The starting design is an antibody Fv that sits across the strands of its target, a DUF3553 domain-containing protein from Pseudomonadota. Every structure and effect on binding described here comes from computational prediction, with nothing measured.

Target: MFTDFVPGVFVRHPGQPDWGIGQVQSAVGSRVTVNFENAGKRTINTIVVDLEQVTEDDTTLPHH

Starting design: VH: EVQLVESGGGLVQPGGSLRLSCAASGFTISDHEMHWVRQAPGKGLEWVAYIFAKFGTSSYADSVKGRFTISADTSKNTAYLQMNSLRAEDTAVYYCARDINGVNAGDGNNYWGQGTLVTVSS VL: DIQMTQSPSSLSASVGDRVTITCRASQSIYIMLAWYQQKPGKAPKLLIYSASTLQSGVPSRFSGSGSGTDFTLTISSLQPEDFATYYCQQDYEAPETFGQGTKVEIK

Here is the predicted structure of the unmutated complex.
């Protein structure tokens, strides 16, 4: 199974709300690497975690 | 076109400090990871640190933790490496690099500067 | 921390030879591995990322393979301009460690 995430999209980790908003840096197979506001760089297995894509309108984007 | 230009290297005594600069052009540094990698004379590459400037998040190699600080000024599109408590083993060419990943990766999605030499010697 | 071990440390080969360099990670990094070429006095140049994806502008004689812990860079027909040192780097987690390098000398 392959992910539809591409570099530049914004996501949330539904199991880690304290991580804040993340921006996808890469996607390779089921693994998505994300820089999160409050958790730094994380590689997420999208087989296990259903990352939620967000839009710019749905968030206070990283720079306020 | 993408360019990275390091500056700030030089000769410093042990225990001294230097600040390296990495001026970026052709892309917005807040959309990418900016890395520092060093190479001691005649030795291999050693990863030093990265920053993701959009969120101000960073990480360091154990050999430099507590002595080096990576930062960025997005208004100047420039990353920095503040190096304190320098030791002889910090002598190296210091490269800044844009990570392969990130927004606007383009045709050449990994870029390196020319390097700046830091010499720590009595 | 993830250690990256390259083999061999150096090799000599003739123009036209097939050259293979290996890189082993101390734990699984999936396919989060890059290969670089560095010539004396120059910055490193990216050849391969994500274990097997050829960087734009890199000659097709370079290829990468592997996943998990064992990775290989192959030069299918060595050219005189391929004299260089080659490094692997994992980008799975910080610190994003390099292998110690493999020096390739042309006979």
């Amino acid at each position: 199974m392959f992910t539809d995430f591409v570099p530049g999209v914004f996501v949330r980790h539904p199991g880690q709300p304290d991580w804040g908003i993340g921006q996808v840096q890469s996607a390779v197979g089921s693994r998505v690497t994300v820089n999160f506001e409050n958790a730094g760089k994380r590689t997420i297995n999208t087989i296990v975690v259903d990352l939620e894509q967000v839009t710019e309108d749905d968030t206070t984007l990283p720079h306020h | 076109e993408v360019q990275l230009v390091e500056s700030g290297g030089g000769l410093v005594q042990p225990g001294g400090s230097l600040r390296l600069s990495c001026a970026a052009s052709g892309f917005t540094i807040s959309d990418h990871e900016m890395h520092w990698v060093r190479q001691a004379p005649g030795k291999g590459l050693e990863w030093v640190a990265y920053i993701f400037a959009k969120f101000g998040t960073s990480s360091y190699a154990d050999s430099v933790k507590g002595r080096f600080t990576i930062s960025a000024d997005t208004s100047k599109n420039t990353a920095y490496l503040q190096m304190n408590s320098l030791r002889a083993e910090d002598t190296a060419v210091y490269y800044c690099a844009r990570d392969i990943n990130g927004v606007n990766a383009g045709d050449g999605n990994n870029y390196w500067g020319q390097g700046t030499l830091v010499t720590v010697s009595s | 921390d993830i250690q990256m071990t390259q083999s061999p440390s150096s090799l000599s080969a003739s123009v036209g030879d097939r050259v293979t360099i290996t890189c082993r990670a101390s734990q699984s990094i999936y396919i989060m591995l890059a290969w670089y070429q560095q010539k004396p006095g120059k910055a490193p140049k990216l050849l391969i990322y994500s274990a097997s994806t050829l960087q734009s502008g890199v000659p097709s004689r370079f290829s990468g393979s592997g996943s998990g812990t064992d990775f290989t860079l192959t030069i299918s027909s060595l050219q005189p301009e391929d004299f260089a040192t080659y490094y692997c780097q994992q980008d799975y987690e910080a610190p994003e460690t390099f292998g110690q390098g493999t020096k390739v000398e042309i006979k």

Numbering runs sequentially along each chain and follows no antibody scheme. Binder residues are marked heavy or light.

In CDR-H2, heavy Phe52 and Phe55 flank target Asn35, heavy Lys54 hydrogen-bonds to target Gln23, and heavy Thr57 rests on target Gly40. Target Lys41 forms salt bridges with heavy Glu33 and light Glu96, and its backbone hydrogen-bonds to heavy Tyr50. Heavy Asn101 lies against target Gln25 and Ser26, while light Tyr30 and Ile31 meet target Arg31 and Val28, respectively.

The first variant swaps heavy Phe52 to His and heavy Asn101 to Ala, and predicted binding worsens. The original side chains cover target Gln25, Ser26 and Asn35. The variant cannot be placed reliably, so its contacts are unknown, though a smaller, more polar ring and a methyl group plausibly cover that patch less well. The start remains the working design.

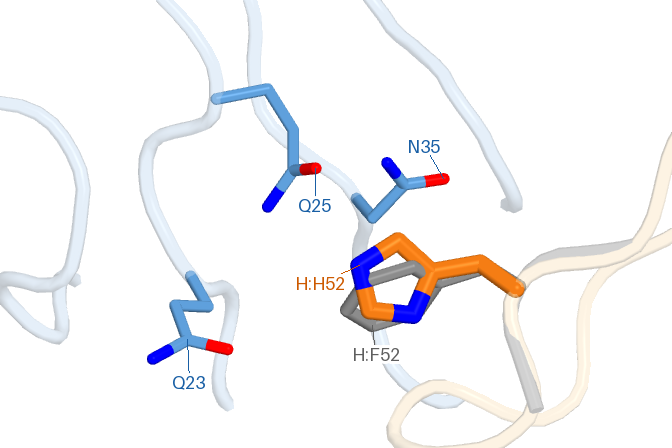
Heavy Phe52 to His, overlaid on the earlier pose, with the old side chain gray, the new one orange, and target Gln23, Gln25 and Asn35 blue. These views use one predicted model apiece and draw its polar contacts as dashes; a bond that most other predictions lack is treated as absent in the text.

Swapping heavy Glu33 to Asn and heavy Gly102 to Lys enhances predicted affinity. Heavy Asn33 keeps the hydrogen bond to target Asn35 but gives up the salt bridge to target Lys41, against which heavy Tyr50 now settles. Heavy Lys102, like the glycine, only grazes target Pro7 and Gln25. A short neutral amide may fit better beside the target lysine, but the swaps are not tested separately. Both enter the working design.

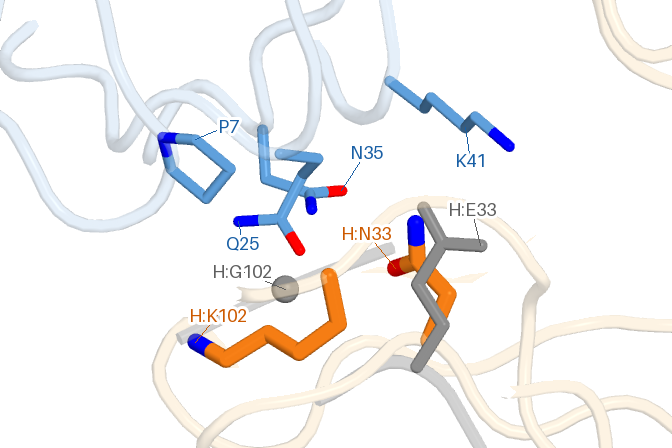
Heavy Glu33 to Asn and Gly102 to Lys, with target Pro7, Gln25, Asn35 and Lys41.

Given heavy Phe55 to Arg, modelled binding drops sharply. The phenyl ring lies across target Gly22, Gln23, Asn35, Phe36 and Glu37, whereas arginine yields no dependable placement. A flexible, charged chain is probably a poor substitute for that flat nonpolar face, and phenylalanine stays.

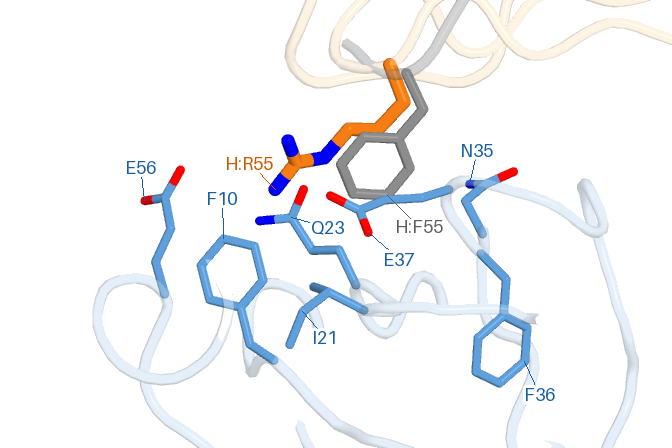
Heavy Phe55 to Arg, overlaid on the earlier pose, near target Gln23, Asn35, Phe36 and Glu37.

The computed effect of heavy Lys54 to Glu with light Tyr30 to Gly is detrimental. Glutamate loses the hydrogen bond to target Gln23, and glycine leaves target Arg31 almost uncovered. Light Tyr92 also loses its backbone hydrogen bond to target Thr43. New CDR-H3 contacts with target Gln25 and Pro7 apparently fail to compensate, and neither swap is kept.

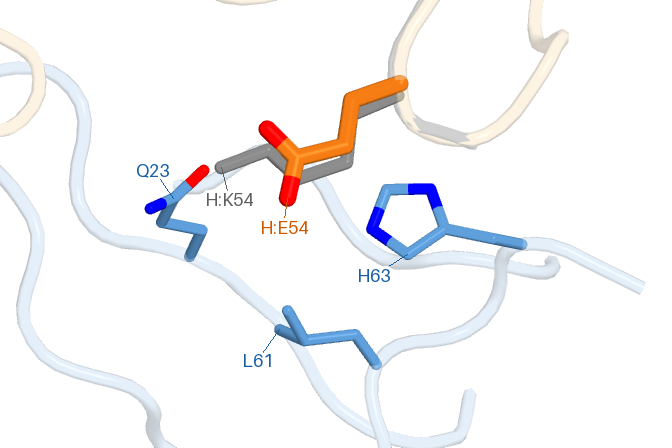
Heavy Lys54 to Glu, with target Gln23, Leu61 and His63.

With heavy His32 to Tyr, predicted binding holds. This CDR-H1 histidine only brushes target Gln25, and tyrosine finds no lasting contact, which suggests a peripheral position. Light Tyr30 picks up target Val28 without evident benefit. The working design is unchanged.

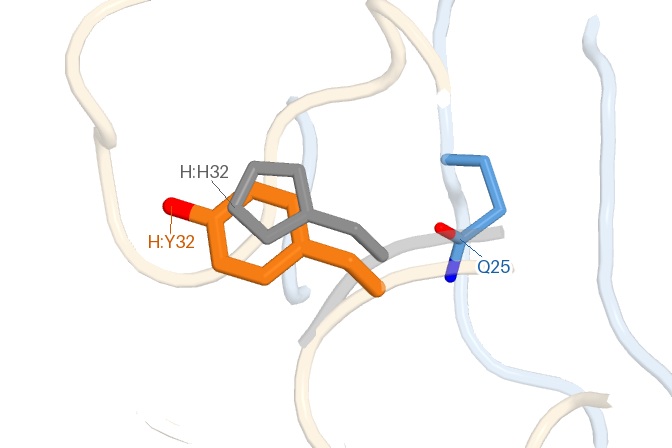
Heavy His32 to Tyr, with target Gln25.

Swapping heavy Asn101 to Ile and light Tyr30 to Arg greatly reduces expected affinity. The old residues lie against target Ser26 and Arg31, respectively, and the variant's position is too uncertain to read new contacts. Isoleucine may be unwelcome on a polar patch, or the new arginine may repel target Arg31. Both are dropped.

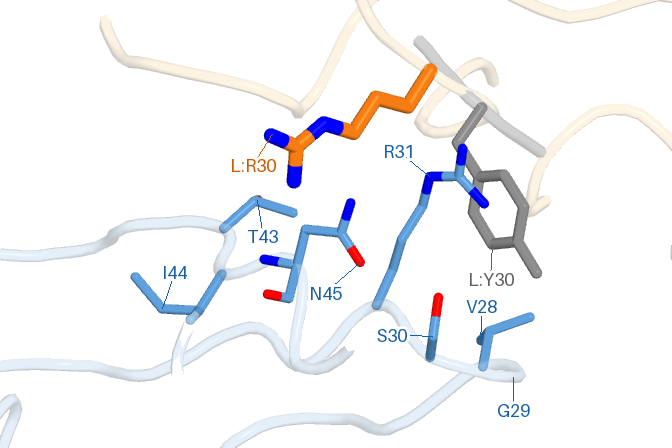
Light Tyr30 to Arg, near target Val28, Gly29, Ser30 and Arg31.

Given heavy Phe55 to Tyr, modelled binding drops. The ring still covers target Asn35, Phe36 and Glu37 but loses target Gly22 and Gln23, and the bond from light Tyr92 to target Thr43 disappears. Together with the arginine result, this suggests that the site prefers a ring without a polar tip. Phenylalanine is retained.

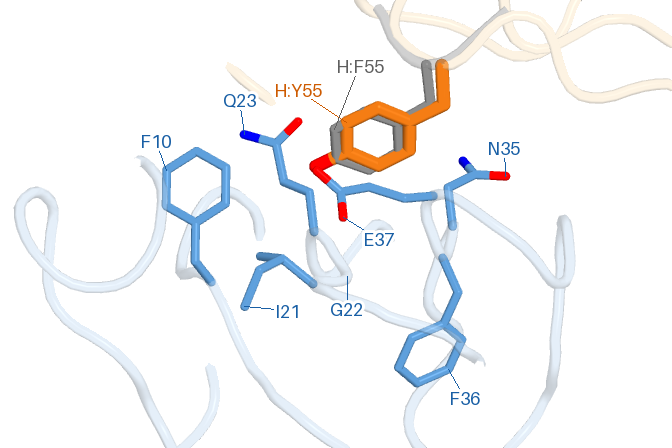
Heavy Phe55 to Tyr, near target Gly22, Gln23, Asn35, Phe36 and Glu37.

The predicted effect of heavy Tyr50 to Phe with heavy Lys54 to Tyr is unfavorable. Heavy Phe50 still touches target Lys41 but has no hydroxyl to bond with its backbone. Heavy Tyr54 leaves target Gln23 for target Phe10 and His64. Either lost hydrogen bond could account for the decline, and the pair is set aside.

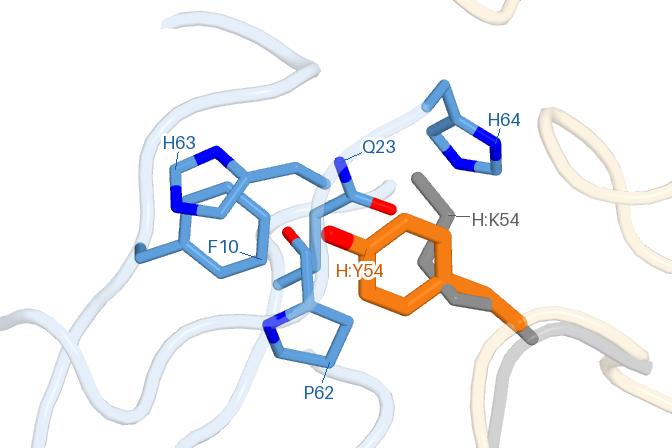
Heavy Lys54 to Tyr, near target Phe10, Gln23 and His64.

With light Tyr92 to Ser, computed binding holds about level. Serine gives up the ring's contact with target Thr43 but preserves the backbone hydrogen bond to it, so the ring seems dispensable at this CDR-L3 position. The working design keeps tyrosine.

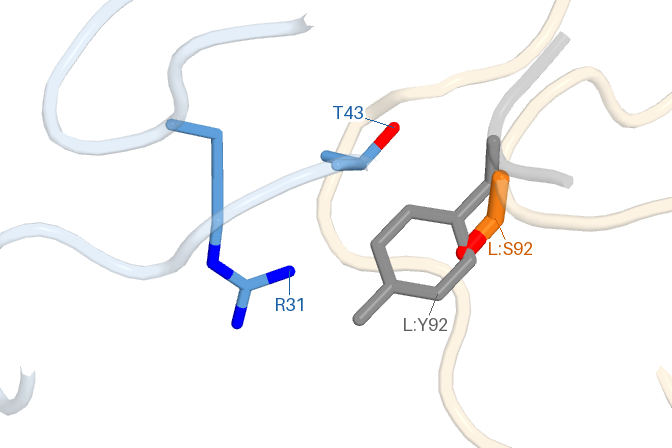
Light Tyr92 to Ser, with target Arg31 and Thr43.

The heavy Lys102 to Ser swap enhances predicted affinity. Lysine only skims target Pro7 and Gln25, and serine only the latter, so the contacts do not explain the gain. Removing a long, charged side chain with no partner on the target may suit CDR-H3. Serine is carried forward.

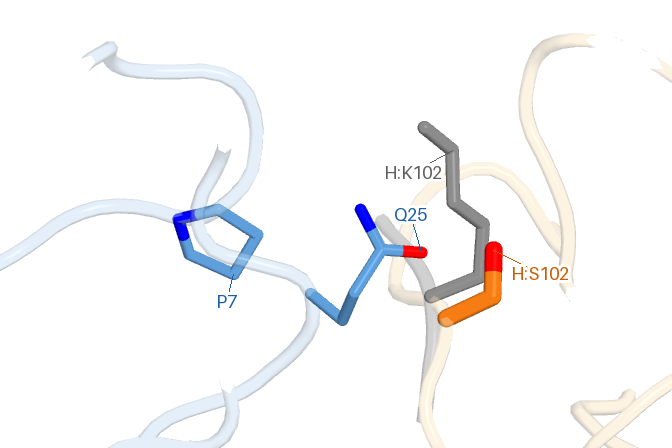
Heavy Lys102 to Ser, with target Pro7 and Gln25.

Given heavy Ser58 to Thr and heavy Asn101 to Ser, expected binding falls. Heavy position 58 has no stable contact in either form. Heavy Asn101 rests against target Gln25 and Ser26 and hydrogen-bonds to the latter. Serine still meets target Gln25 and makes a backbone hydrogen bond to target Ser26, but no longer nestles against it. Shorter reach is a possible cause, and neither swap is adopted.

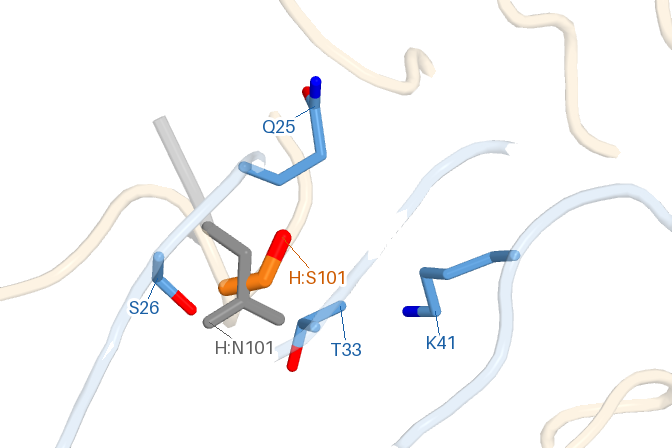
Heavy Asn101 to Ser, with target Gln25, Ser26, Thr33 and Lys41.

The modelled effect of light Asp91 to Leu is detrimental. Both side chains make only glancing contact with target Lys41 and Thr43. With leucine, however, heavy Asp99 loses its salt bridge to target Lys41 and light Ser50 leaves target Val28. The aspartate may help arrange its surroundings indirectly, and it stays.

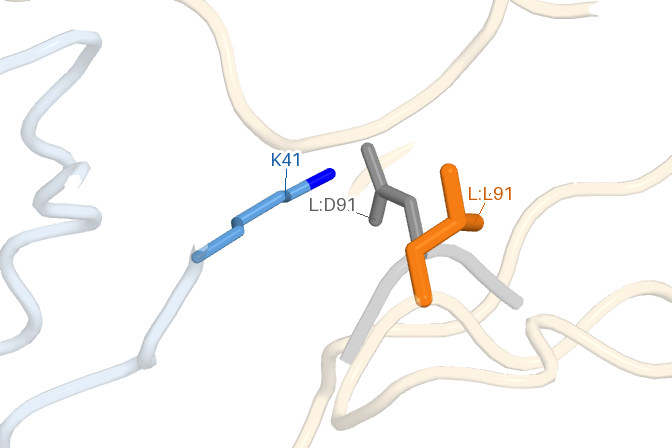
Light Asp91 to Leu, with target Lys41.

With heavy Phe52 to Met and heavy Asn109 to Gly, predicted binding worsens greatly. Methionine keeps target Asn35 but moves from target Gln25 to target Phe36 and Gly40. Its neighbors heavy Phe55 and Thr57 lose their respective contacts with those last residues, and heavy Lys54 loses its bond to target Gln23. The rigid ring may keep CDR-H2 in register. Heavy position 109 makes no lasting contact, but glycine there could also loosen CDR-H3. Both swaps are discarded.

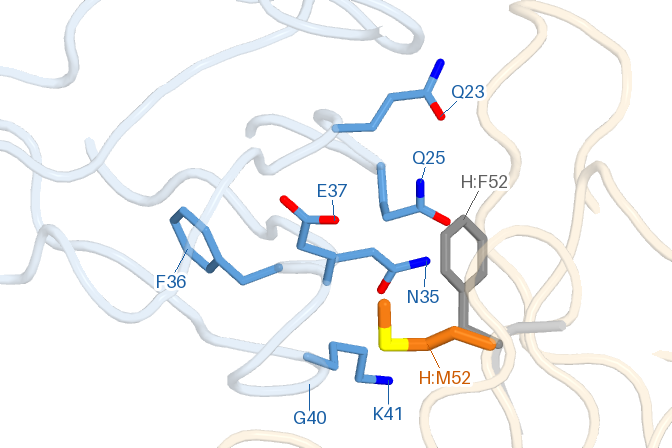
Heavy Phe52 to Met, near target Gln25, Asn35, Phe36 and Gly40.

Swapping heavy Lys54 to Thr and heavy Thr57 to Ser sharply reduces computed affinity. The hydrogen bond to target Gln23 goes, and contact with target Gly40 becomes marginal. Both replacements are smaller and probably fall short of their partners. The working design takes neither.

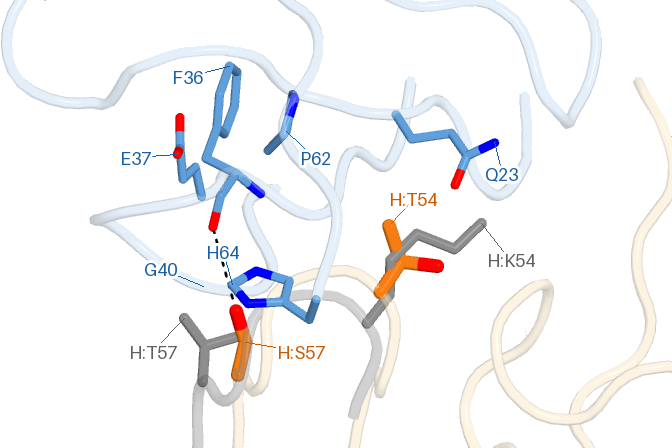
Heavy Thr57 to Ser and Lys54 to Thr, near target Gln23, Phe36, Glu37 and Gly40.

Given heavy Asp99 to Gly, modelled binding drops. The CDR-H3 aspartate forms a salt bridge with target Lys41, and glycine offers nothing in its place. This lone swap suggests that the charge pair matters, although added loop flexibility could contribute. Aspartate remains.

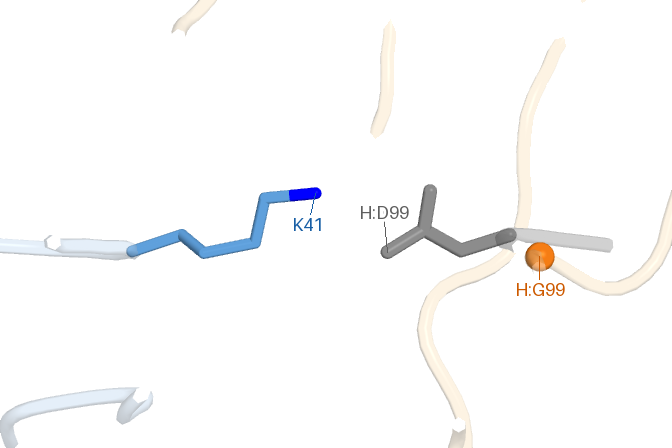
Heavy Asp99 to Gly, with target Lys41.

The predicted effect of light Ala94 to Ile is favorable. Alanine makes no consistent contact, whereas isoleucine reaches from CDR-L3 to target Lys41, probably lying along its hydrocarbon stem. Heavy Phe55 also gains contact with target Gly22 and Gln23, and light Tyr30 with target Gly29, while light Ser50 leaves target Val28. Isoleucine joins the working design.

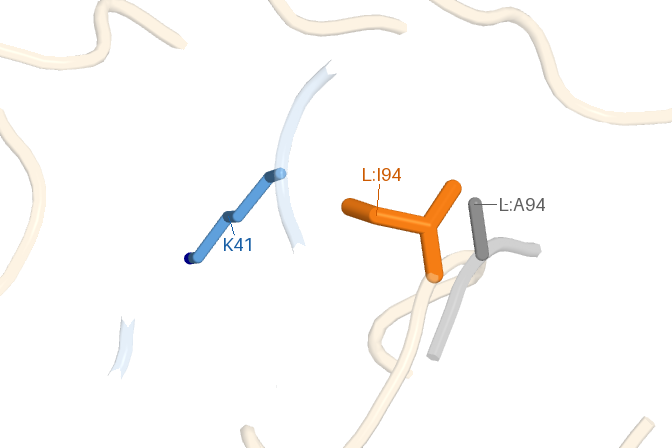
Light Ala94 to Ile, with target Lys41.

The best design overall carries heavy Glu33 to Asn, heavy Gly102 to Ser (by way of lysine) and light Ala94 to Ile. It is predicted to bind far better than the start, with moderate confidence in the modelled interface.

Final design: VH: EVQLVESGGGLVQPGGSLRLSCAASGFTISDHNMHWVRQAPGKGLEWVAYIFAKFGTSSYADSVKGRFTISADTSKNTAYLQMNSLRAEDTAVYYCARDINSVNAGDGNNYWGQGTLVTVSS VL: DIQMTQSPSSLSASVGDRVTITCRASQSIYIMLAWYQQKPGKAPKLLIYSASTLQSGVPSRFSGSGSGTDFTLTISSLQPEDFATYYCQQDYEIPETFGQGTKVEIK

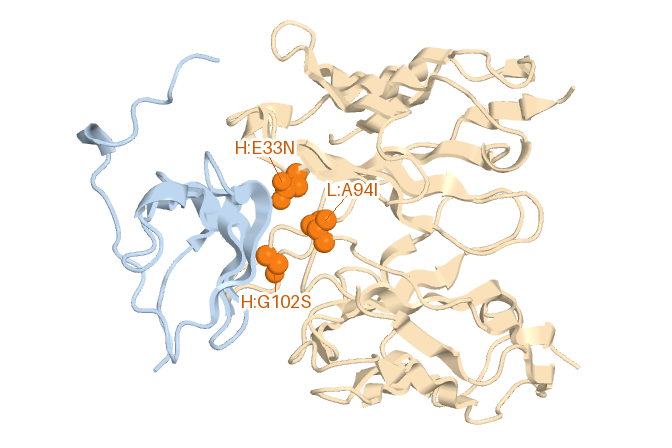
The final complex, with the target pale blue, the binder pale orange and side chains that differ from the start as orange spheres.

The predictions favor surrounding target Lys41 with mixed chemistry: acids at heavy 99 and light 96 for its charge, heavy Tyr50 for its backbone, and light Ile94 for nonpolar contact. Nearby, light Asp91 is preferred to leucine, while a neutral amide at heavy 33 suffices to bond with target Asn35.

They also favor an intact CDR-H2, with phenyl rings at heavy 52 and 55 around target Asn35, a long hydrogen-bond donor at heavy 54 for target Gln23, and threonine at heavy 57 against target Gly40. Heavy Asn101 and light Tyr30 seem worth keeping too, although of these positions only heavy 55 is tested alone. At heavy 102, small, neutral serine is preferred to lysine. The changes to avoid are adding polarity or charge at heavy 55, removing the acid at heavy 99, and shortening the CDR-H2 side chains that reach the target.